# Side-chain swaps in a nanobody against a transposase

The target is a transposase, or possibly one domain of it: MTNQWTNREILRSYFMGMIDLQIEYMDEYPDSNNQYRRDNEPFIREIKRVLDEFSLQLTPELKDMYKLKYREKRAFGEFYNVVAPTSYIVALNNELNTIVSKIERPQPRLYA

The starting nanobody, numbered sequentially along its chain: EVQLVESGGGLVQAGGSLRLSCVASGINASLLFAAWYRQPPGNERDWVATIILARTDYADSVKGRFTVSRDNAKNTLYLQMNSLEPEDTATYYCWDQIRDIWGQGTLVTVSS

Backbone model:
């Protein structure tokens, strides 16, 4: 078992809206002496920054595609040549995976 | 303030199943960085499972038997415990890692 976040876990967290919810809490309560928050807050904010920037190129239909993919476990093949040309969707997915692969993961630790 | 309340504990025979709940109440009570711990009688608290955003992780002793999940609409964590063994006997606690708060616990007793 790797102790690192996978790309799929990051993308699901983002498209399910969990990143935005966590940032809302952290912005409301900016001070914490909690080591778990210190370890994870930069990671969470980087996810938002990177994926919000990526999302600027998406049409509403492409945003809905990613939400359906990650929230409802739909297959990308359902959207080929419906939402956009297949080659365009494949290129977006490759770019997305490249971008997410570069996000630094927090060090795993046992919290108690 | 956010408060956590566990429920669903009880007496069960070995081989049985239980589902524990942890309900968070309060403003911004989303349980996005959460964990289940258990304290066997006379022992230290042991980590059971973690659910952070879309990622889940389990202690080796419960892997394949226990499943953690979250219902964001209800601000509730669940711990589904299958194939219970006498060594699973413990008080089970949920922990909000970012807020650093614990529930009061729910007792699970597994008889042979």
């Amino acid at each position: 078992m790797t102790n690192q976040w996978t790309n799929r876990e990051i993308l699901r967290s983002y498209f399910m809206g969990m990143i935005d919810l966590q940032i809302e809490y952290m912005d409301e309560y900016p001070d914490s002496n909690n080591q778990y928050r210190r370890d994870n807050e930069p990671f969470i904010r980087e996810i938002k920054r990177v994926l919000d920037e990526f999302s600027l190129q998406l049409t509403p239909e492409l945003k809905d595609m990613y939400k359906l993919k990650y929230r409802e476990k739909r297959a990308f093949g359902e959207f080929y040549n419906v939402v956009a040309p297949t080659s365009y969707i494949v290129a977006l997915n490759n770019e997305l995976n490249t971008i997410v692969s570069k996000i630094e993961r927090p060090q795993p630790r046992l919290y108690a | 303030e956010v408060q956590l309340v566990e429920s669903g504990g009880g007496l069960v025979q070995a081989g049985g199943s239980l589902r524990l709940s942890c309900v968070a109440s309060g403003i911004n009570a989303s349980l996005l960085f959460a964990a289940w711990y258990r304290q066997p009688p006379g022992n230290e608290r042991d980590w059971v499972a973690t659910i952070i955003l879309a990622r889940t992780d389990y202690a080796d002793s419960v892997k394949g038997r226990f499943t953690v999940s979250r219902d964001n609409a209800k601000n509730t964590l669940y711990l589904q415990m299958n194939s219970l063994e006498p060594e699973d006997t413990a008080t089970y606690y949920c922990w909000d890692q970012i807020r650093d708060i614990w529930g009061q616990g729910t007792l699970v007793t597994v008889s042979s």

All structures and binding effects here are computed predictions, not measurements.

## Variant 1

The variant with binder swaps Leu53 to Ser, Gln97 to Glu and Ile98 to Ser is predicted to be affinity-lowering against the starting design, our first reference. Leu53 in CDR2 normally rests against target Trp5, Ser13 and Met18. In CDR3, Gln97 meets target Tyr36, and Ile98 meets Tyr25 and Arg37. The variant has no reliable pose, perhaps because the serines give up nonpolar surface.

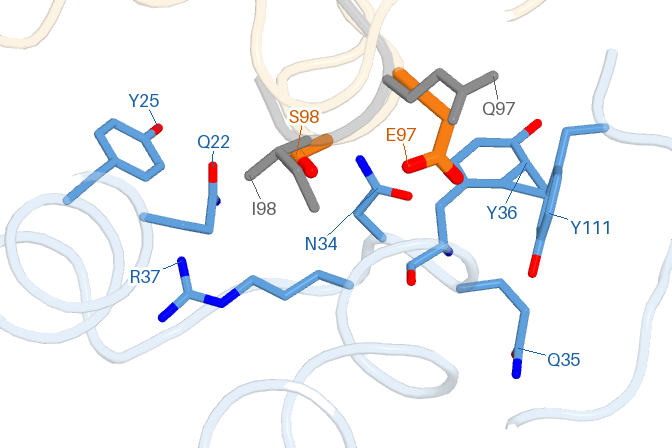
Ile98 to Ser and Gln97 to Glu, laid onto the reference pose, with old side chains gray, new ones orange and target Tyr25, Tyr36 and Arg37 blue. Dashes in these pictures mark polar contacts in a single prediction; the discussion ignores those that don't recur across predictions.

## Variant 2

Next come Asn28 to Arg, Leu53 to Phe and Asp57 to Asn. Predicted call: reduces binding. In the reference, Asn28 in CDR1 hydrogen-bonds to target Glu28, and Asp57 in CDR2 touches target Met1. Arginine might seem a natural partner for glutamate, but the placement is too uncertain to check.

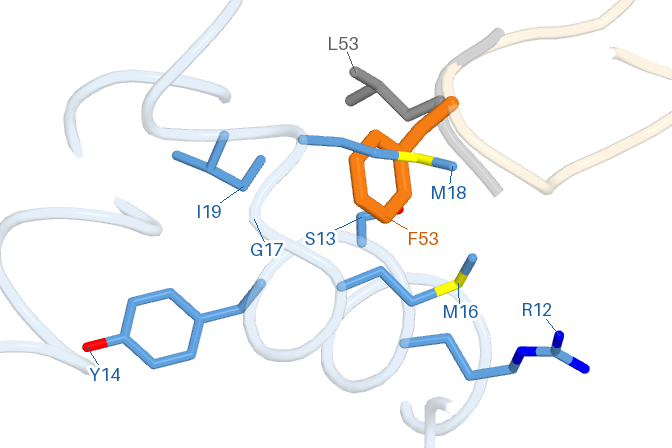
Leu53 to Phe, laid onto the reference pose, with target Ser13, Met18 and Ile19.

## Variant 3

The Leu53 to Gly variant probably binds worse, going by the prediction. Glycine has no side chain to cover target Trp5 and Met18, and no convincing complex emerges. This lone swap suggests that the nonpolar contact matters.

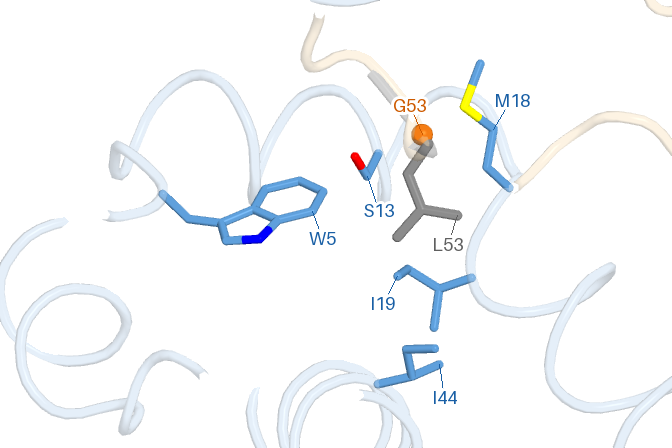
Leu53 to Gly, laid onto the reference pose, with target Trp5, Ser13 and Met18.

## Variant 4

Ser30 to Ala, Leu53 to Lys and Asp100 to Gly are together predicted to be affinity-lowering. Ser30 has no stable target contact in the reference, and Asp100 only grazes target Asn34. With the pose unresolved, my suspect is the charge that lysine brings to Leu53's largely nonpolar site.

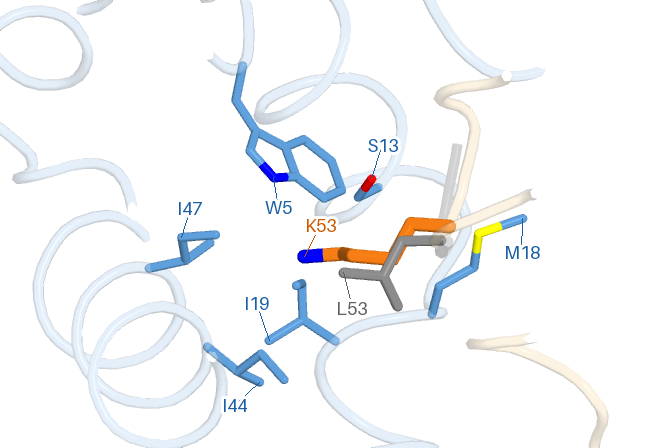
Leu53 to Lys, laid onto the reference pose, with target Trp5, Met18 and Ile19.

## Variant 5

Here is Leu53 to Phe alone. Predicted call: weakens binding. Phenylalanine keeps the site hydrophobic, yet the model cannot place the binder with confidence. Alongside the glycine result, this suggests that the spot by target Trp5 and Met18 needs a particular size and shape.

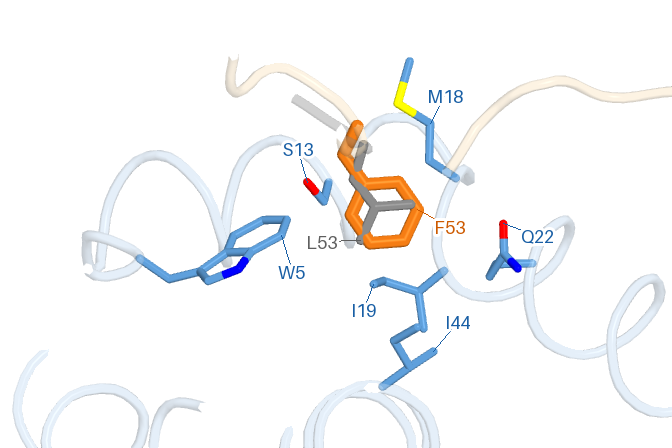
Leu53 to Phe, with target Trp5, Ser13 and Met18.

## Variant 6

With Leu32 to Met, Phe33 to Tyr and Leu53 to Ile, predicted binding is worse. In the reference's CDR1, Leu32 lies against target Met18, Leu21 and Gln22, and Phe33 against Gln22, Asn40 and Ile44. These conservative swaps leave no dependable pose, hinting at a close fit without showing where it breaks.

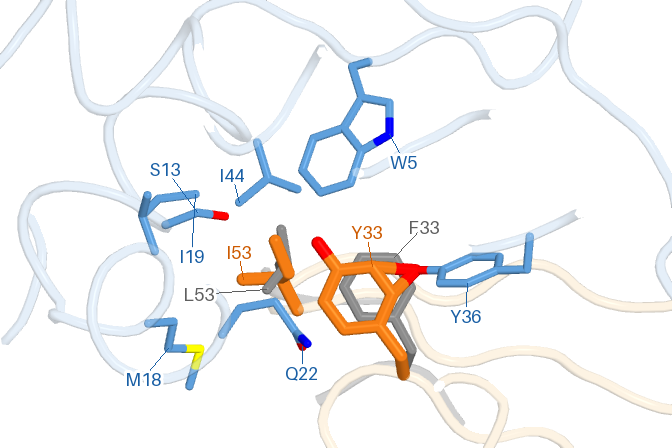
Leu53 to Ile and Phe33 to Tyr, with target Trp5, Met18, Gln22 and Ile44.

## Variant 7

The variant pairing Leu32 to Ile with Asp57 to Gly is computed to be affinity-lowering. Isoleucine branches closer to the backbone, which may fit poorly against target Met18 and Leu21, while glycine removes the side chain beside target Met1. The uncertain structure supports neither explanation over the other.

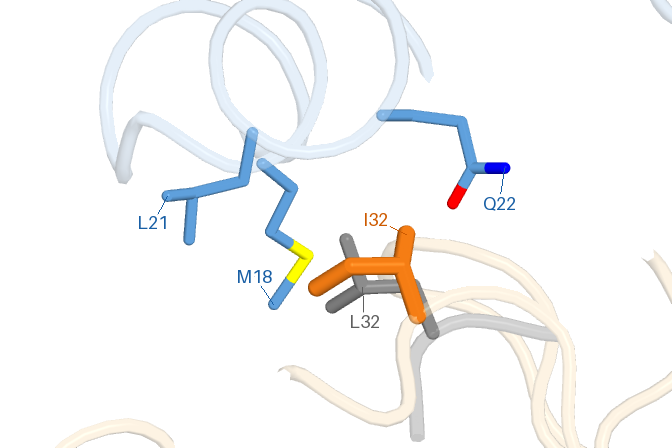
Leu32 to Ile, with target Met18, Leu21 and Gln22.

## Variant 8

Now take Ser30 to Val, Leu53 to Met and Arg55 to Asn. Predicted call: reduces binding. Arg55 in CDR2 ordinarily hydrogen-bonds to the backbone of target Gln4 and lies along Trp5 and Glu9. Asparagine may be too short for that job, though there is no trustworthy pose to inspect.

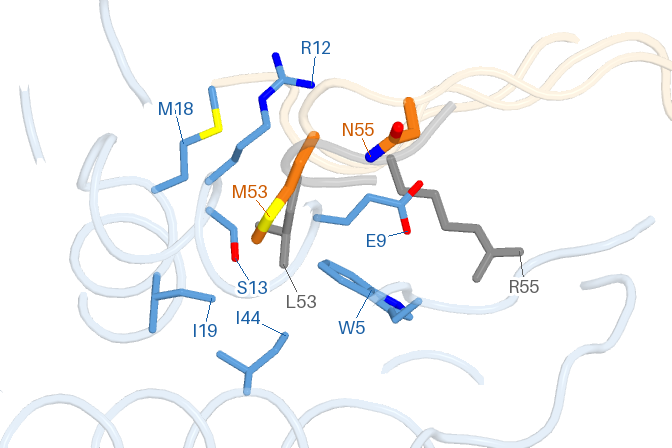
Leu53 to Met and Arg55 to Asn, with target Trp5, Glu9 and Met18.

## Variant 9

The Asp57 to Pro variant is expected to bind about equally. Proline drops the contact with target Met1, which therefore looks dispensable here. Elsewhere, gains such as a hydrogen bond from binder Asp96 to target Tyr25 may offset losses such as the one from binder Ile98 to target Asn34. The starting design remains the reference.

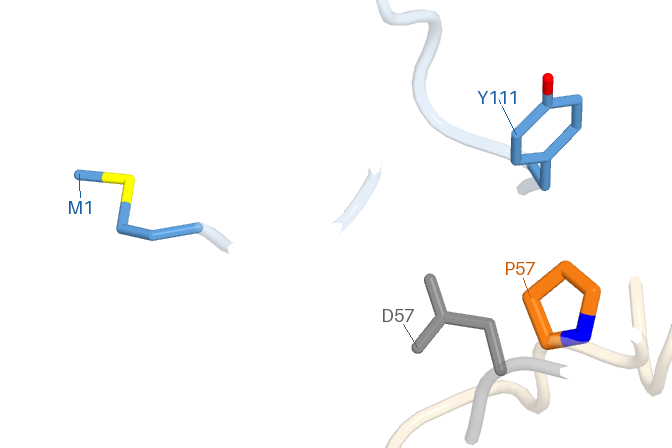
Asp57 to Pro, with target Met1 and Tyr111.

## Variant 10

Asn28 to His, Trp95 to Val and Ile98 to Tyr are jointly predicted to be affinity-enhancing, making this the new reference. His28 trades a hydrogen bond for packing against target Glu28 and Tyr29. Tyr98 retains target Tyr25 and Arg37, adds Met26 and Tyr36, and hydrogen-bonds to Glu41. These broader contacts plausibly outweigh the loss in CDR3, where Val95 gives up tryptophan's contact with target Tyr111 and Ala112.

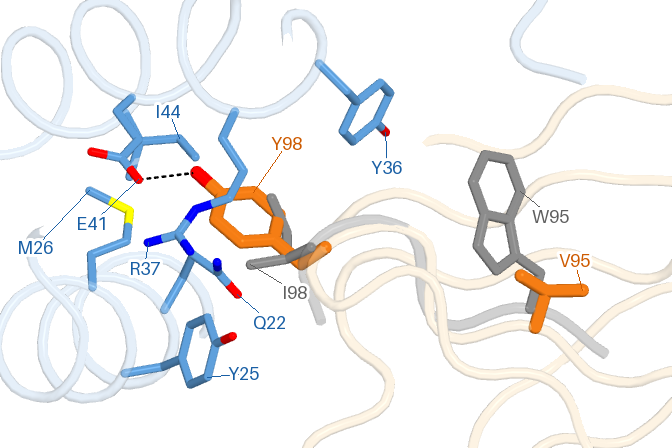
Ile98 to Tyr and Trp95 to Val, with target Tyr25, Met26, Arg37 and Glu41.

## Variant 11

Consider His28 to Asn, Ile52 to Val and Ala54 to Arg. Predicted call: greatly reduces binding. The histidine ring is gone, and valine shortens the side chain touching target Trp5. Ala54 sits against target Arg12 and Ser13, where another arginine could cause crowding and charge repulsion. Lacking a credible pose, that remains a guess.

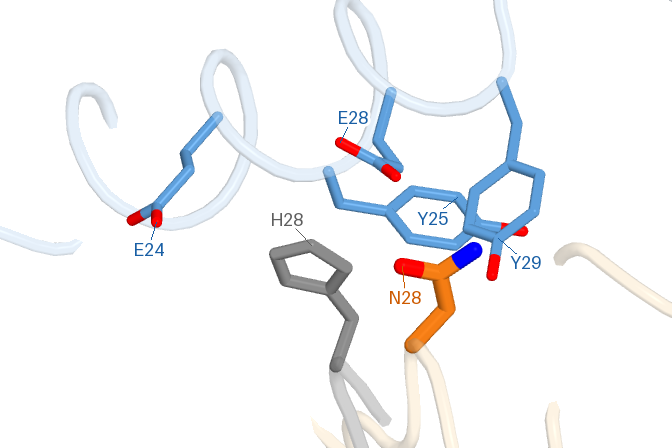
His28 to Asn, laid onto the reference pose, with target Glu28 and Tyr29.

## Variant 12

The variant with Leu53 to Thr and Arg55 to Tyr is modelled as binding far worse. In this reference, Arg55 makes a salt bridge with target Glu9, which tyrosine cannot replace. Threonine also offers less nonpolar surface to target Trp5 and Met18. Either could explain why the model finds no settled arrangement.

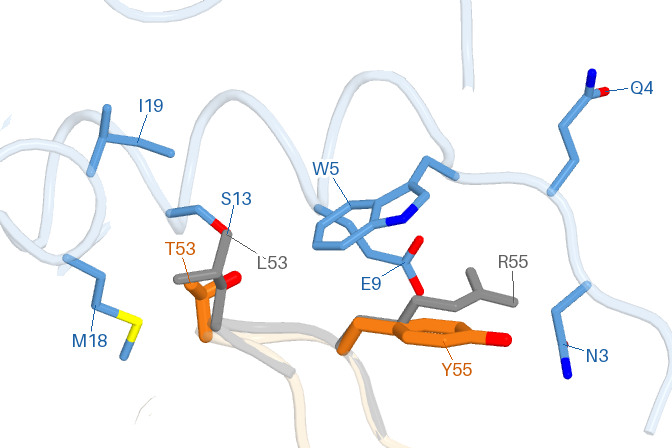
Arg55 to Tyr and Leu53 to Thr, laid onto the reference pose, with target Trp5, Glu9 and Met18.

## Variant 13

The combination of Ile27 to Asn, Leu53 to Asn and Tyr98 to Trp is predicted to be strongly affinity-lowering. Ile27 only brushes target Tyr29. Tryptophan lacks the hydroxyl Tyr98 offers target Glu41, but losing Leu53 could be enough by itself. The resulting pose is too doubtful to tell.

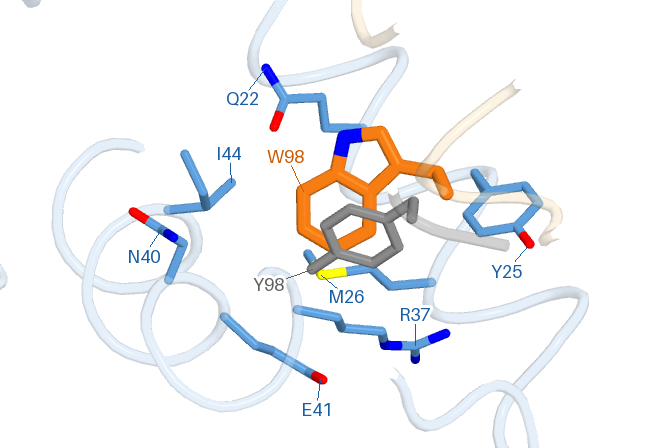
Tyr98 to Trp, with target Tyr25, Arg37 and Glu41.

## Variant 14

Next are Phe33 to His, Arg55 to Thr and Tyr98 to Lys. Predicted call: sharply reduces binding. No clear docking position emerges. Threonine cannot keep the salt bridge to target Glu9, lysine would put positive charge near target Arg37, and histidine brings a more polar ring toward target Tyr36 and Ile44. Any of these may contribute.

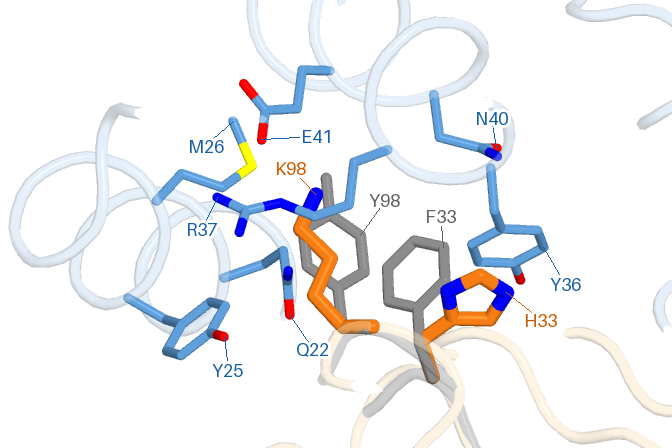
Tyr98 to Lys and Phe33 to His, laid onto the reference pose, with target Gln22, Tyr36, Arg37 and Glu41.

## Variant 15

The variant with Phe33 to Thr and Tyr98 to Ile is expected to bind far better, and it becomes the reference. Thr33 keeps the contact with target Tyr36 and hydrogen-bonds to Gln22, which phenylalanine could only lean on. Ile98 loses the bond to target Glu41 but nestles against Gln22, Tyr25, Met26 and Arg37, with its backbone bonding to Ser32 and Asn34.

Binder Ser30 and Arg99 also gain contacts with target Tyr25 and Tyr29, respectively. Removing both rings may let the loops seat more closely, although neither swap is tested alone.

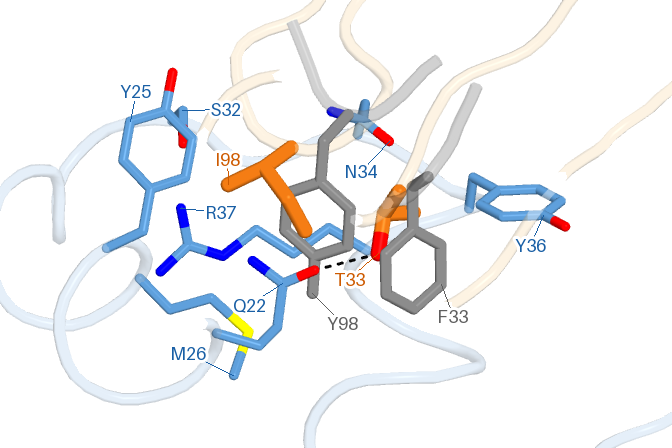
Tyr98 to Ile and Phe33 to Thr, with target Gln22, Tyr25, Asn34 and Tyr36.

## Variant 16

Ser30 to Gly is predicted to be affinity-enhancing and is carried forward. Serine rests against target Tyr25, whereas glycine hydrogen-bonds to it through the backbone. Dropping the side chain probably lets CDR1 approach or bend more easily. Binder Tyr37 and Ile52 also pick up contacts with target Ala112 and Asn40, respectively.

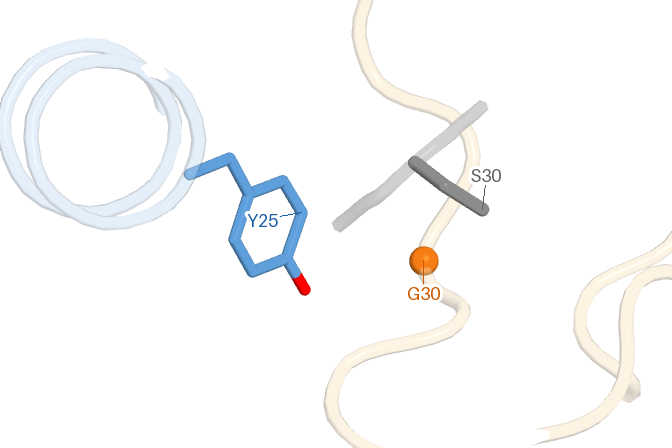
Ser30 to Gly, with the old binder laid onto the new pose beside target Tyr25.

## Variant 17

Now for Gly30 to Asn, Leu32 to Tyr and Thr33 to Ser. Predicted call: greatly weakens binding. Asn30 touches target Tyr25 but loses the backbone bond. Tyr32 keeps only target Leu21, giving up Met18, Gln22 and Tyr25, and binder Tyr37 loses its hydrogen bond to target Tyr111. Ser33 still bonds to target Gln22 and adds a bond to Tyr36, so the other two swaps are likelier causes.

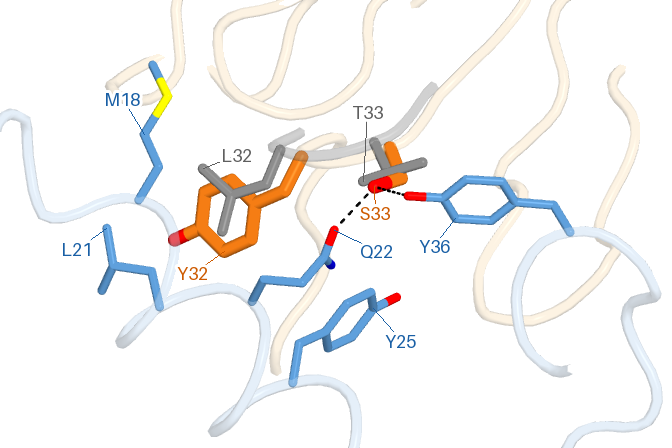
Leu32 to Tyr and Thr33 to Ser, with target Met18, Leu21, Gln22 and Tyr36.

## Variant 18

With Ile52 to Glu, Ala54 to Ser and Val95 to Trp, the prediction is better binding, and this becomes the reference. Glu52 keeps target Trp5, trades Asn40 for Met1 and hydrogen-bonds to Tyr36. Ser54 stays small while adding hydrogen bonds to target Ser13 and the backbone of Glu9.

Trp95 restores packing on target Tyr111 and Ala112. Since variant 10 improves while losing that tryptophan, the new CDR2 bonds are an appealing explanation, but the credit cannot be divided.

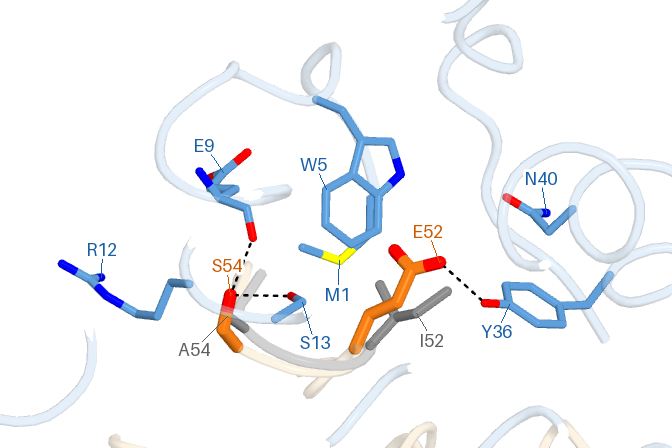
Ala54 to Ser and Ile52 to Glu, with target Trp5, Glu9, Ser13 and Tyr36.

## Variant 19

Arg99 to Leu is computed to be affinity-lowering. Leucine still lies against target Tyr25 and Tyr29, but the backbone bond to target Ser32 disappears. So do the bonds from binder Val2 to target Tyr29 and from binder His28 to target Glu28, despite some new CDR3 bonds. Arginine's long, charged side chain may suit the aromatic rings and keep neighboring residues aligned.

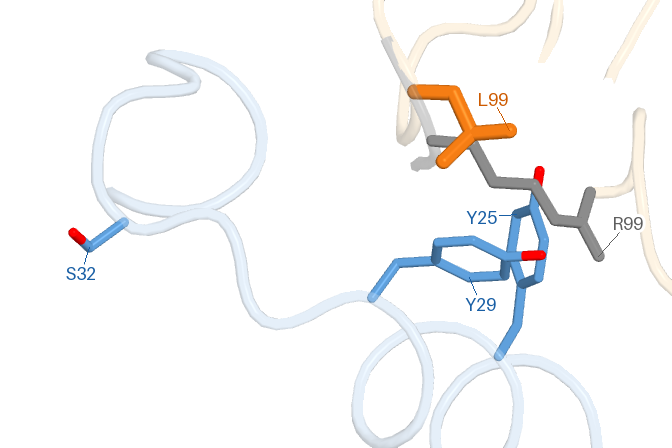
Arg99 to Leu, with target Tyr25, Tyr29 and Ser32.

## What this target wants

Variant 18 is the best overall, with a confidently modelled interface and far better predicted binding than the start. Its net swaps are Asn28 to His, Ser30 to Gly, Phe33 to Thr, Ile52 to Glu and Ala54 to Ser.

Final sequence: EVQLVESGGGLVQAGGSLRLSCVASGIHAGLLTAAWYRQPPGNERDWVATIELSRTDYADSVKGRFTVSRDNAKNTLYLQMNSLEPEDTATYYCWDQIRDIWGQGTLVTVSS

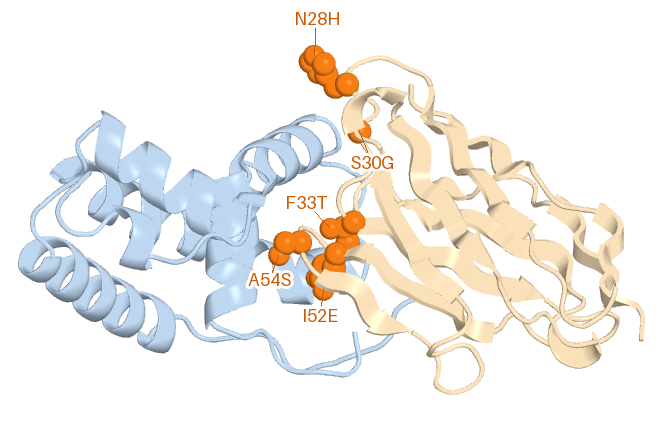
The final complex, with the target pale blue, the binder pale orange and side chains that differ from the start as orange spheres.

In CDR2, the predictions favor Leu53 against target Trp5 and Met18. Every variant replacing it fares worse, though only glycine and phenylalanine are tested alone. Around it, they favor polar partners: Glu52 for target Tyr36, a small Ser54 for Ser13, and Arg55 for Glu9.

In CDR1, they favor His28 beside target Glu28, no side chain at position 30, Leu32 against target Leu21, and a small hydroxyl-bearing Thr33 for target Gln22. In CDR3, they favor nonpolar Ile98 against target Tyr25 and Met26, with Arg99 along Tyr25 and Tyr29. Trp95 covers the end of the target chain but may be optional.

The predictions argue most directly against shrinking or enlarging Leu53, putting serine back at position 30, or replacing Arg99 with leucine. Rings at positions 32 and 33, arginine at 54 and loss of Arg55 also look unfavorable, but that evidence comes only from combined swaps.